Designing a minibinder against a RES domain-containing protein

The target is a RES domain-containing protein from Sphingobacteriaceae.

Target sequence: MLVYRIASPQYAGDLSGNGAKLYGGRWNAKGTAVVYLTSSRALAVMELLVHLRPEDLQRPYAIMTFDVPDDKVLKLAIKDLPADWQHEERKSSLHRITSDFVAKGTHLLMEVPSVLIEEESNYILNPLHPDAAKVKLVAQRSFNFDQRLKD

Starting binder: ETYEEFKAKFFALMATIKADPNDLEDMLIDFMLDSFAKYMKAYIEAGNSPEAKKEFEKNLGMLLAQGAYLSIELSKYAEMIAAQEAAESGQ

Predicted complex (target, then binder):
């Protein structure tokens, strides 16, 4: 199946999860390597735009398309999450779910709800899963803001 | 701006450039990136004041909500086109 990610072009093929490991995120604690992926390119763009600051506009970006195996996806439905799972104070509960997913190593991907596009999903890839080697970068589209900012 | 107005602007632009229906998601991405850049430029030129920040956040919030709804509609449209093409080629 096709999944999507935005990053700097120099890291387009980097599926190590080192960025998430260093900084943490909604689903991963610092020290847990994961890769965040989206079900559409539009969702990836929207998640980027939510966090961009003026200083972030000086960098190039790439939208990557990955072809991933879909036979080892753990789906988390909203009913399986704490009622207030989107709240900041619930991050530790989400971090435990992701830590258990990575530690068990039975699935390549964990499918989680999207807050930005209701009918879409985010995916969390375990870079330590053996099937991570089967992931293929199949397309890349670069963009930047320099030309758009000129008028 | 309503969702219907946002959608009408997008499709009016697509008609003007005679866009390929198979490229509509890429064109929505470009439309959103251009809109974001305009809002961010206006925010920067206003000197990053608290008032300019509120206006930027309002415009961004509307852009994201309307872009999300249109992205869903374009996905349904793309599925319909793909199903139609598969049915025609299977004959």
């Amino acid at each position: 199946m096709l999944v999507y990610r935005i990053a700097s072009p120099q890291y387009a093929g980097d599926l190590s999860g080192n960025g998430a490991k260093l900084y943490g995120g909604r689903w991963n604690a610092k020290g847990t390597a994961v890769v965040y992926l989206t079900s559409s390119r539009a969702l990836a763009v929207m998640e980027l735009l939510v966090h961009l600051r003026p200083e972030d506009l000086q960098r190039p970006y790439a939208i990557m398309t990955f072809d991933v195996p879909d036979d080892k996806v753990l789906k988390l439905a909203i009913k399986d999450l704490p009622a207030d799972w989107q709240h900041e104070e619930r991050k530790s509960s989400l971090h435990r779910i992701t830590s258990d997913f990575v530690a068990k190593g039975t699935h390549l991907l964990m499918e989680v709800p999207s807050v930005l596009i209701e009918e879409e999903s985010n995916y969390i890839l375990n870079p330590l899963h053996p099937d991570a080697a089967k992931v293929k970068l199949v397309a890349q589209r670069s963009f930047n803001f320099d030309q758009r900012l000129k008028d | 701006e309503t969702y219907e107005e946002f959608k009408a602007k997008f499709f009016a632009l697509m008609a003007t450039i005679k866009a390929d229906p198979n490229d509509l998601e890429d064109m929505l991405i470009d439309f959103m990136l251009d809109s974001f850049a305009k809002y961010m430029k206006a925010y920067i030129e206003a000197g990053n004041s608290p008032e300019a920040k509120k206006e930027f956040e309002k415009n961004l919030g509307m852009l994201l909500a309307q872009g999300a709804y249109l992205s869903i509609e374009l996905s349904k449209y793309a599925e319909m086109i793909a199903a139609q093409e598969a049915a025609e080629s299977g004959q």

Every structure and every verdict on binding here is a computed prediction, not a measurement.

Q: Round 1 mutates the starting binder with D30E, L33F, I72M and K76H. D30 pairs with target R141 and R148, L33 packs against target V45, F143, F145 and R148, I72 meets target I117 and E119, and K76 grazes E119. What happens?

A: The calculation strongly disfavors the set. F33 adds target L49, but E30 loses a backbone hydrogen bond to R148, and M72 and H76 make little or no contact. These losses probably outweigh the gain.

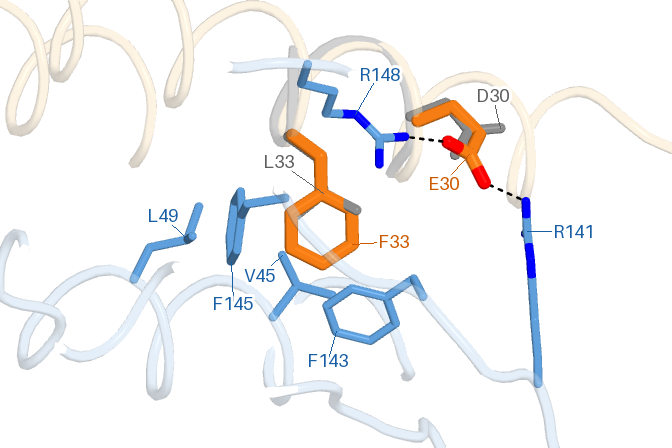
L33F and D30E near target V45, L49, R141, F143, F145 and R148, with old side chains gray, new ones orange and target residues blue. These views use one predicted model apiece and draw its polar contacts as dashes; the text goes by what most predictions agree on, which may be fewer bonds.

Q: Round 2 tries E25F, S35Q, G67A and S75R. E25 forms a salt bridge with target R41, G67 brushes target M46, and neither serine has a steady partner. How does it fare?

A: It is more likely to bind, by the model, and becomes the baseline. F25 packs against R41, while Q35 and A67 change little. R75 gains a salt bridge to target E120, a plausible but unisolated source of the benefit.

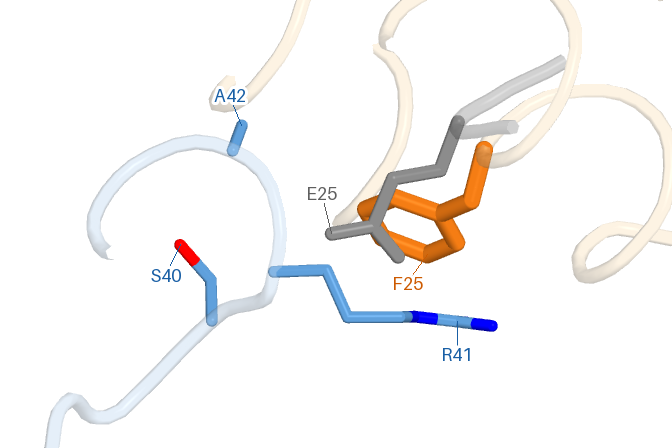
E25F beside target S40, R41 and A42.

Q: What about F25M, L33S, A67L and A68L in round 3? On the target, F25 touches R41, L33 touches F143, F145 and R148, A67 grazes M46, and A68 meets I117.

A: This variant is much less likely to bind, by the model. Both new leucines reach target M46, but binder M32 loses it, and S33 keeps only F145. A small polar serine probably leaves the aromatic patch poorly covered.

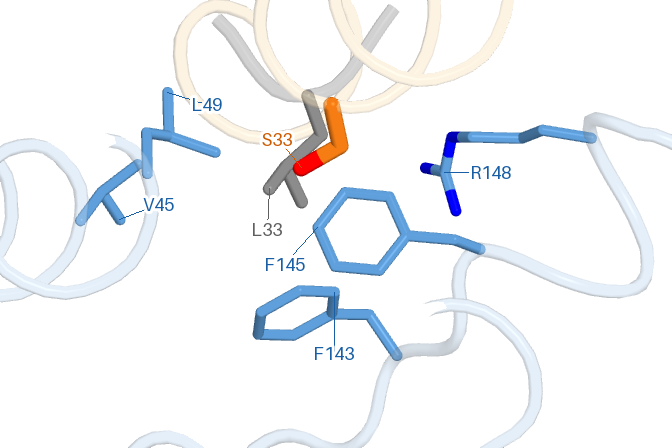
L33S with target V45, L49, F143, F145 and R148.

Q: Round 4 brings D26Q, F36I, K41R and A68N. D26 pairs with target R141, F36 lies against target L49, L52 and F145, K41 hydrogen-bonds to target L149's backbone, and A68 touches target I117. What follows?

A: The combination is strongly disfavored by the calculation. No reliable placement of the binder emerges, so contacts cannot explain the result.

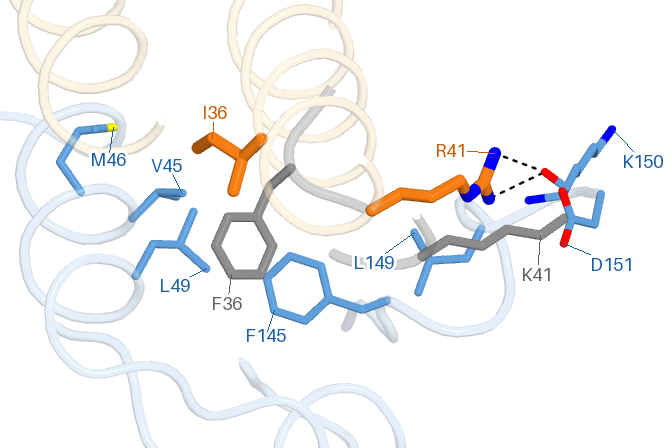
F36I and K41R with target M46, L49, F145, L149 and D151.

Q: Round 5 makes F25E and E73L. F25 rests on target R41, while E73 has no lasting target contact. Which way does it go?

A: The calculation favors it, making it the new baseline. The restored E25 regains its salt bridge and now hydrogen-bonds to the backbone of target R41 and A42. That fit may explain the gain, though L73, still without a partner, could contribute indirectly.

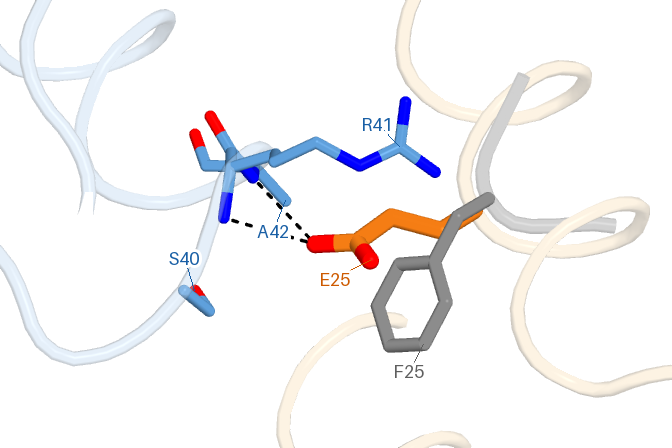
F25E beside target S40, R41 and A42.

Q: Round 6 combines L33F, Y39D, F56Y and A87K. Of the old residues, only L33 steadily touches the target, at F143, F145 and R148. What is the verdict?

A: Binding is less likely, by the model. F33 adds target V45 and L49, and Y56 grazes target L52, but binder E25 stops packing on target A42. The contacts offer no clear cause.

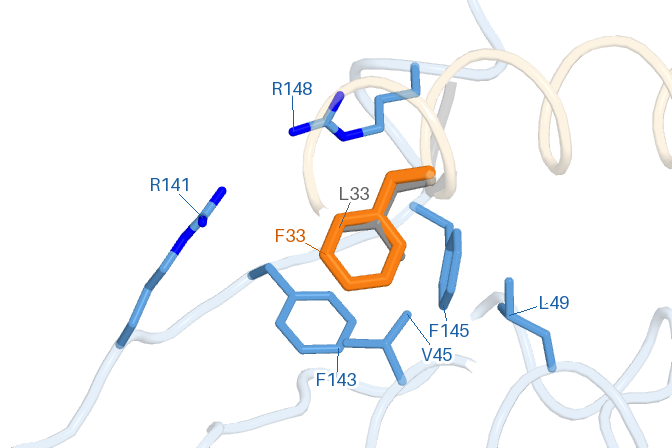
L33F among target V45, L49, F143, F145 and R148.

Q: And L33F with A68M, in round 7? L33 has those same partners, and A68 sits against target I117.

A: The pair is disfavored by the calculation. F33 again spreads further and M68 adds target M46 and L116, yet binder K41 loses its hydrogen bond to target L149. Extra bulk may disturb the seating of the helices.

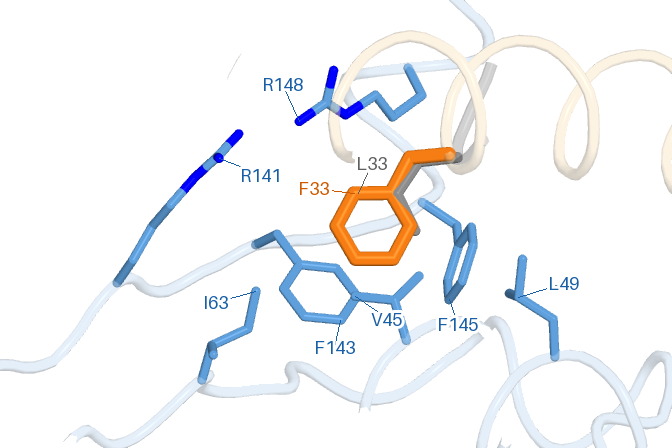
L33F with target V45, L49, I63, F143, F145 and R148.

Q: Round 8 tests A37L, M40F, A67G and A68L. On the target, A37 contacts R148 and L149, M40 contacts R53, P54 and L57, A67 meets M46, and A68 meets I117. What results?

A: By the model, binding becomes far less likely. The leucines gain partners, but F40 loses R53, G67 only skims M46, and binder F36 leaves target F145. The larger side chains may displace their neighbors.

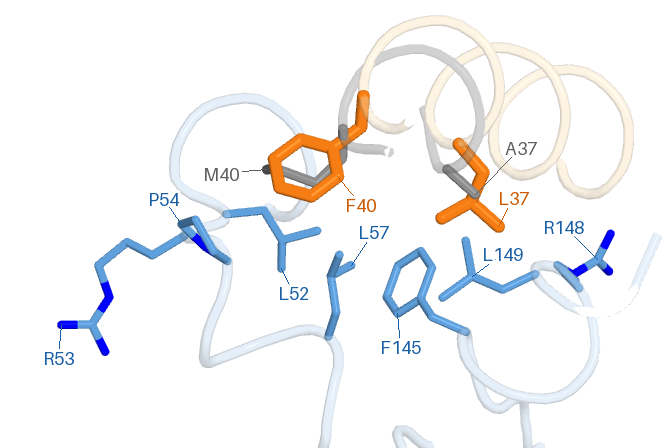
A37L and M40F near target R53, P54, L57, F145, R148 and L149.

Q: Round 9 introduces D26F and I29Y. D26 bridges target R41 and R141, and I29 nestles against target R41, V45 and I63. How do aromatics do here?

A: They are heavily disfavored by the calculation. F26 merely packs on R141, Y29 trades R41 for target F143, and binder D30 loses its R141 salt bridge. Packing seems a poor substitute for charge pairing with these arginines.

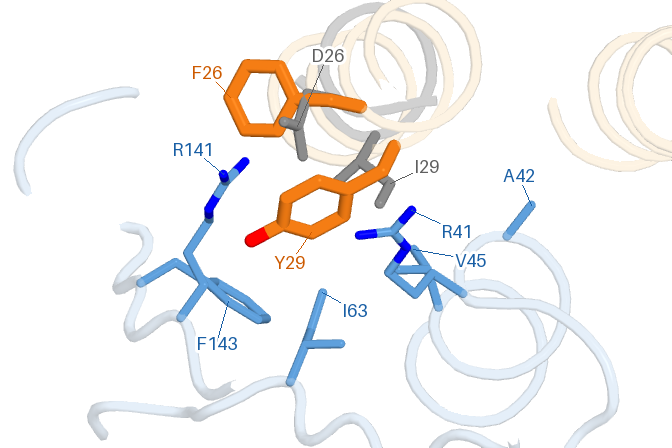
I29Y and D26F with target R41, V45, I63, R141 and F143.

Q: In round 10, what do L33D and F36V do? L33 covers target F143, F145 and R148, and F36 covers target L49, L52 and F145.

A: They leave the design much less likely to bind, by the model. D33 retains only F143, V36 swaps L52 for target L57, and binder D30 loses its R148 salt bridge. A carboxylate probably suits this oily surface poorly.

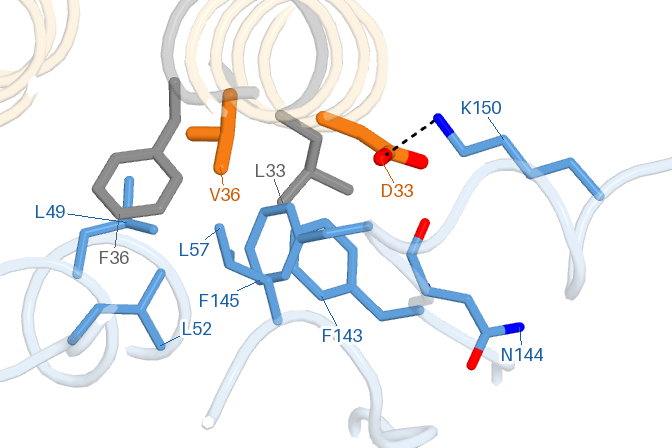
L33D and F36V near target L49, L52, L57, F143 and F145.

Q: Round 11 pairs D34N with F36I. D34 forms a salt bridge with target R148, and F36 sits as before. What changes?

A: The calculation disfavors this variant. I36 keeps the same partners, but N34 offers R148 only a hydrogen bond, and binder K41 loses its hydrogen bond to target L149. The missing charge or the smaller side chain could be responsible.

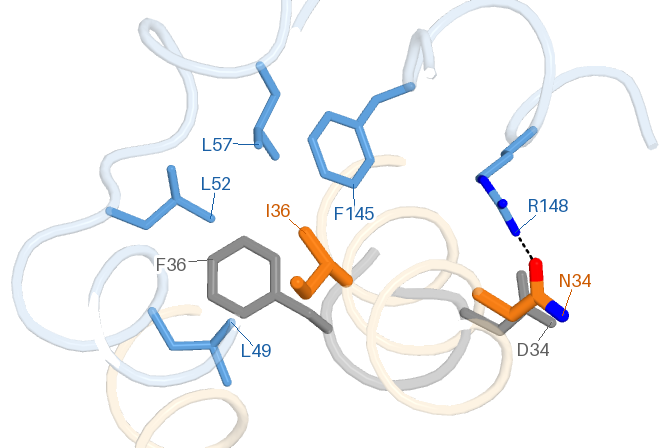
F36I and D34N with target L49, L52, F145 and R148.

Q: What if round 12 uses D34E and F36S at those same sites, facing target R148 and the L49 patch?

A: This too is less likely to bind, by the model. E34 hardly reaches R148, and S36 keeps only L49. Charge alone seems insufficient at position 34, and serine gives up hydrophobic cover.

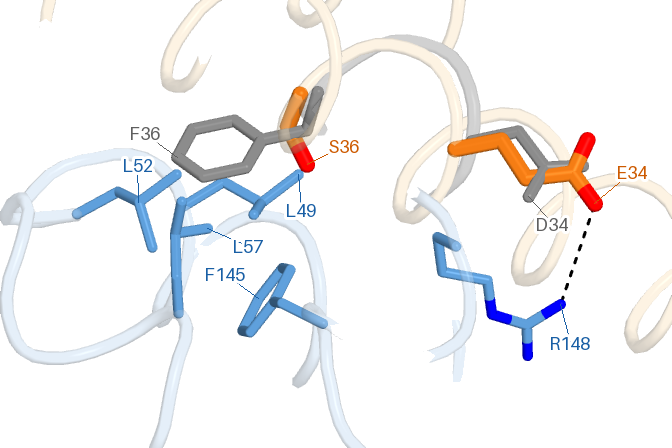
F36S and D34E with target L49, L52, F145 and R148.

Q: Round 13 makes L28F and I29V. L28 brushes target A42, while I29 contacts target R41, V45 and I63. How is this received?

A: The calculation disfavors it by a wide margin. F28 takes up A42 as binder E25 stops packing there, and V29 falls short of I63. Isoleucine's extra carbon may matter, though the mutations are not separated.

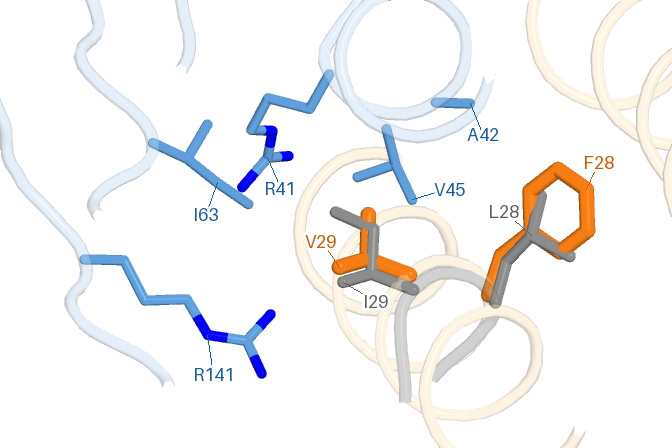
I29V and L28F near target R41, A42, V45 and I63.

Q: Round 14 tries I29Q and L33W, replacing residues that face target R41, V45 and I63, and target F143, F145 and R148, respectively. What comes of it?

A: Binding is far less likely, by the model, which finds no dependable arrangement of the complex. Polarity at position 29 or bulk at 33 might be the cause, but contacts cannot tell us.

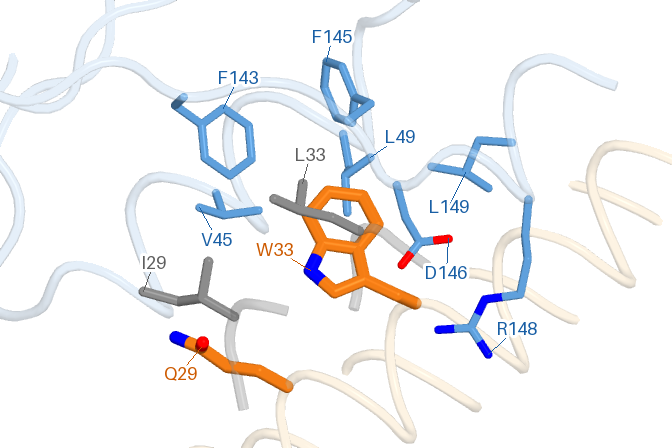
L33W and I29Q with target V45, L49, F143, F145 and R148.

Q: Round 15 applies M40E, K41W, S71K and R75H. On the target, M40 touches R53, P54 and L57, K41 holds L149, S71 skims S40, A42, M46 and E120, and R75 engages S39 and E120. What happens?

A: The set is strongly disfavored by the calculation. The binder shifts, no new residue finds a steady partner, and binder D30, L33 and D34 all release target R148. Removing several anchors together probably unseats it.

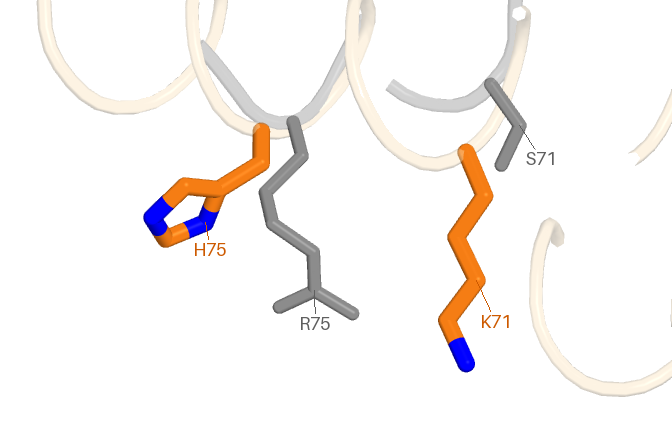
S71K and R75H, with the old binder laid onto the new pose and no target residue close enough to draw.

Q: What of L28V and F36V in round 16? L28 grazes target A42, and F36 packs against target L49, L52 and F145.

A: By the model, they make binding much less likely. V28 has no stable contact, V36 loses L52, and binder N22 and E25 lose their backbone hydrogen bonds around target R41. Smaller side chains may let the helix settle differently.

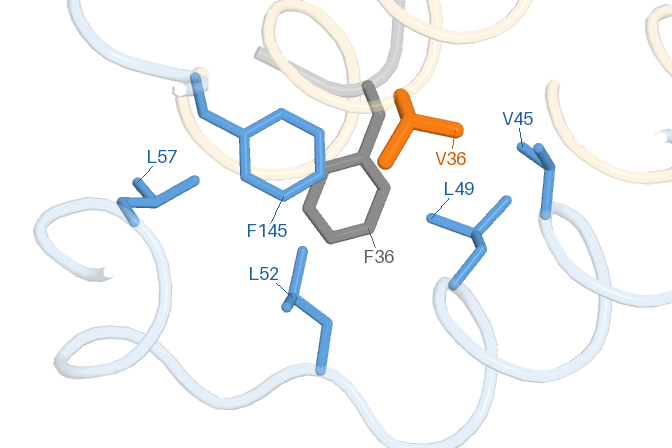
F36V with target V45, L49, L52, L57 and F145.

Q: Round 17 combines E25R, Y43M, A67L and S71E. E25 grips target R41 and A42, Y43 touches target P54, A67 meets target M46, and S71 lies lightly near target E120. What is the outcome?

A: The calculation strongly disfavors it and yields no trustworthy binding position. Repulsion between R25 and target R41, or E71 and target E120, is plausible but cannot be confirmed.

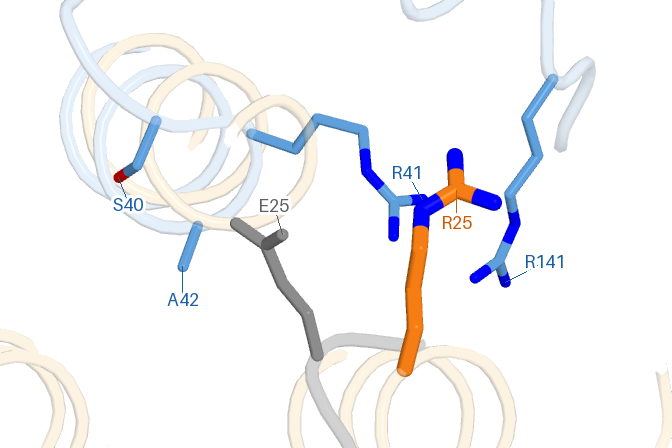
E25R laid onto the earlier design's pose, beside target S40, R41, A42 and R141.

The best design is the round 5 baseline, carrying S35Q, G67A, E73L and S75R. By the model, it is far more likely to bind than the start, and its predicted interface is confident.

Final binder: ETYEEFKAKFFALMATIKADPNDLEDMLIDFMLDQFAKYMKAYIEAGNSPEAKKEFEKNLGMLLAQAAYLSILLRKYAEMIAAQEAAESGQ

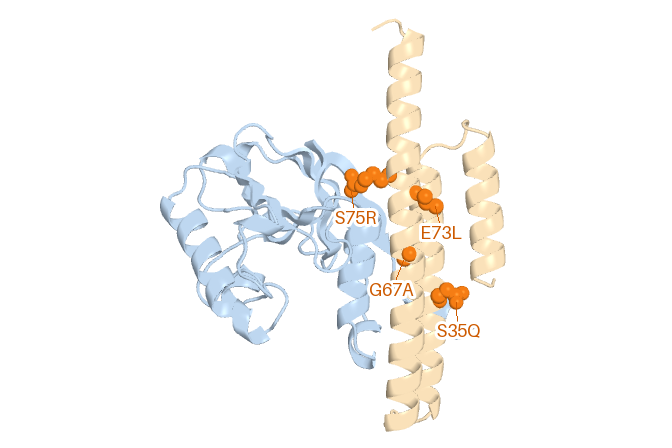
The final complex, with the target pale blue, the binder pale orange and side chains that differ from the start as orange spheres.

What does this target want? The predictions favor a binder whose second helix offers acids to the target's arginines: E25 to R41, D26 to R41 and R141, D30 to R141 and R148, and D34 to R148. Alongside them, they favor well-fitted hydrophobic side chains: I29 against target V45 and I63, L33 against target F143 and F145, F36 against target L49 and L52, and M40 against target P54 and L57. Binder K41 holds the backbone of target L149. On the third helix, small A67 and A68 suit target M46 and I117, while R75 complements target E120.

Although mutations always came in groups, the predictions argue against removing the aspartates, resizing the central hydrophobic residues or making them polar, and adding bulk at positions 67 and 68. Touching more of the target does not by itself improve predicted binding.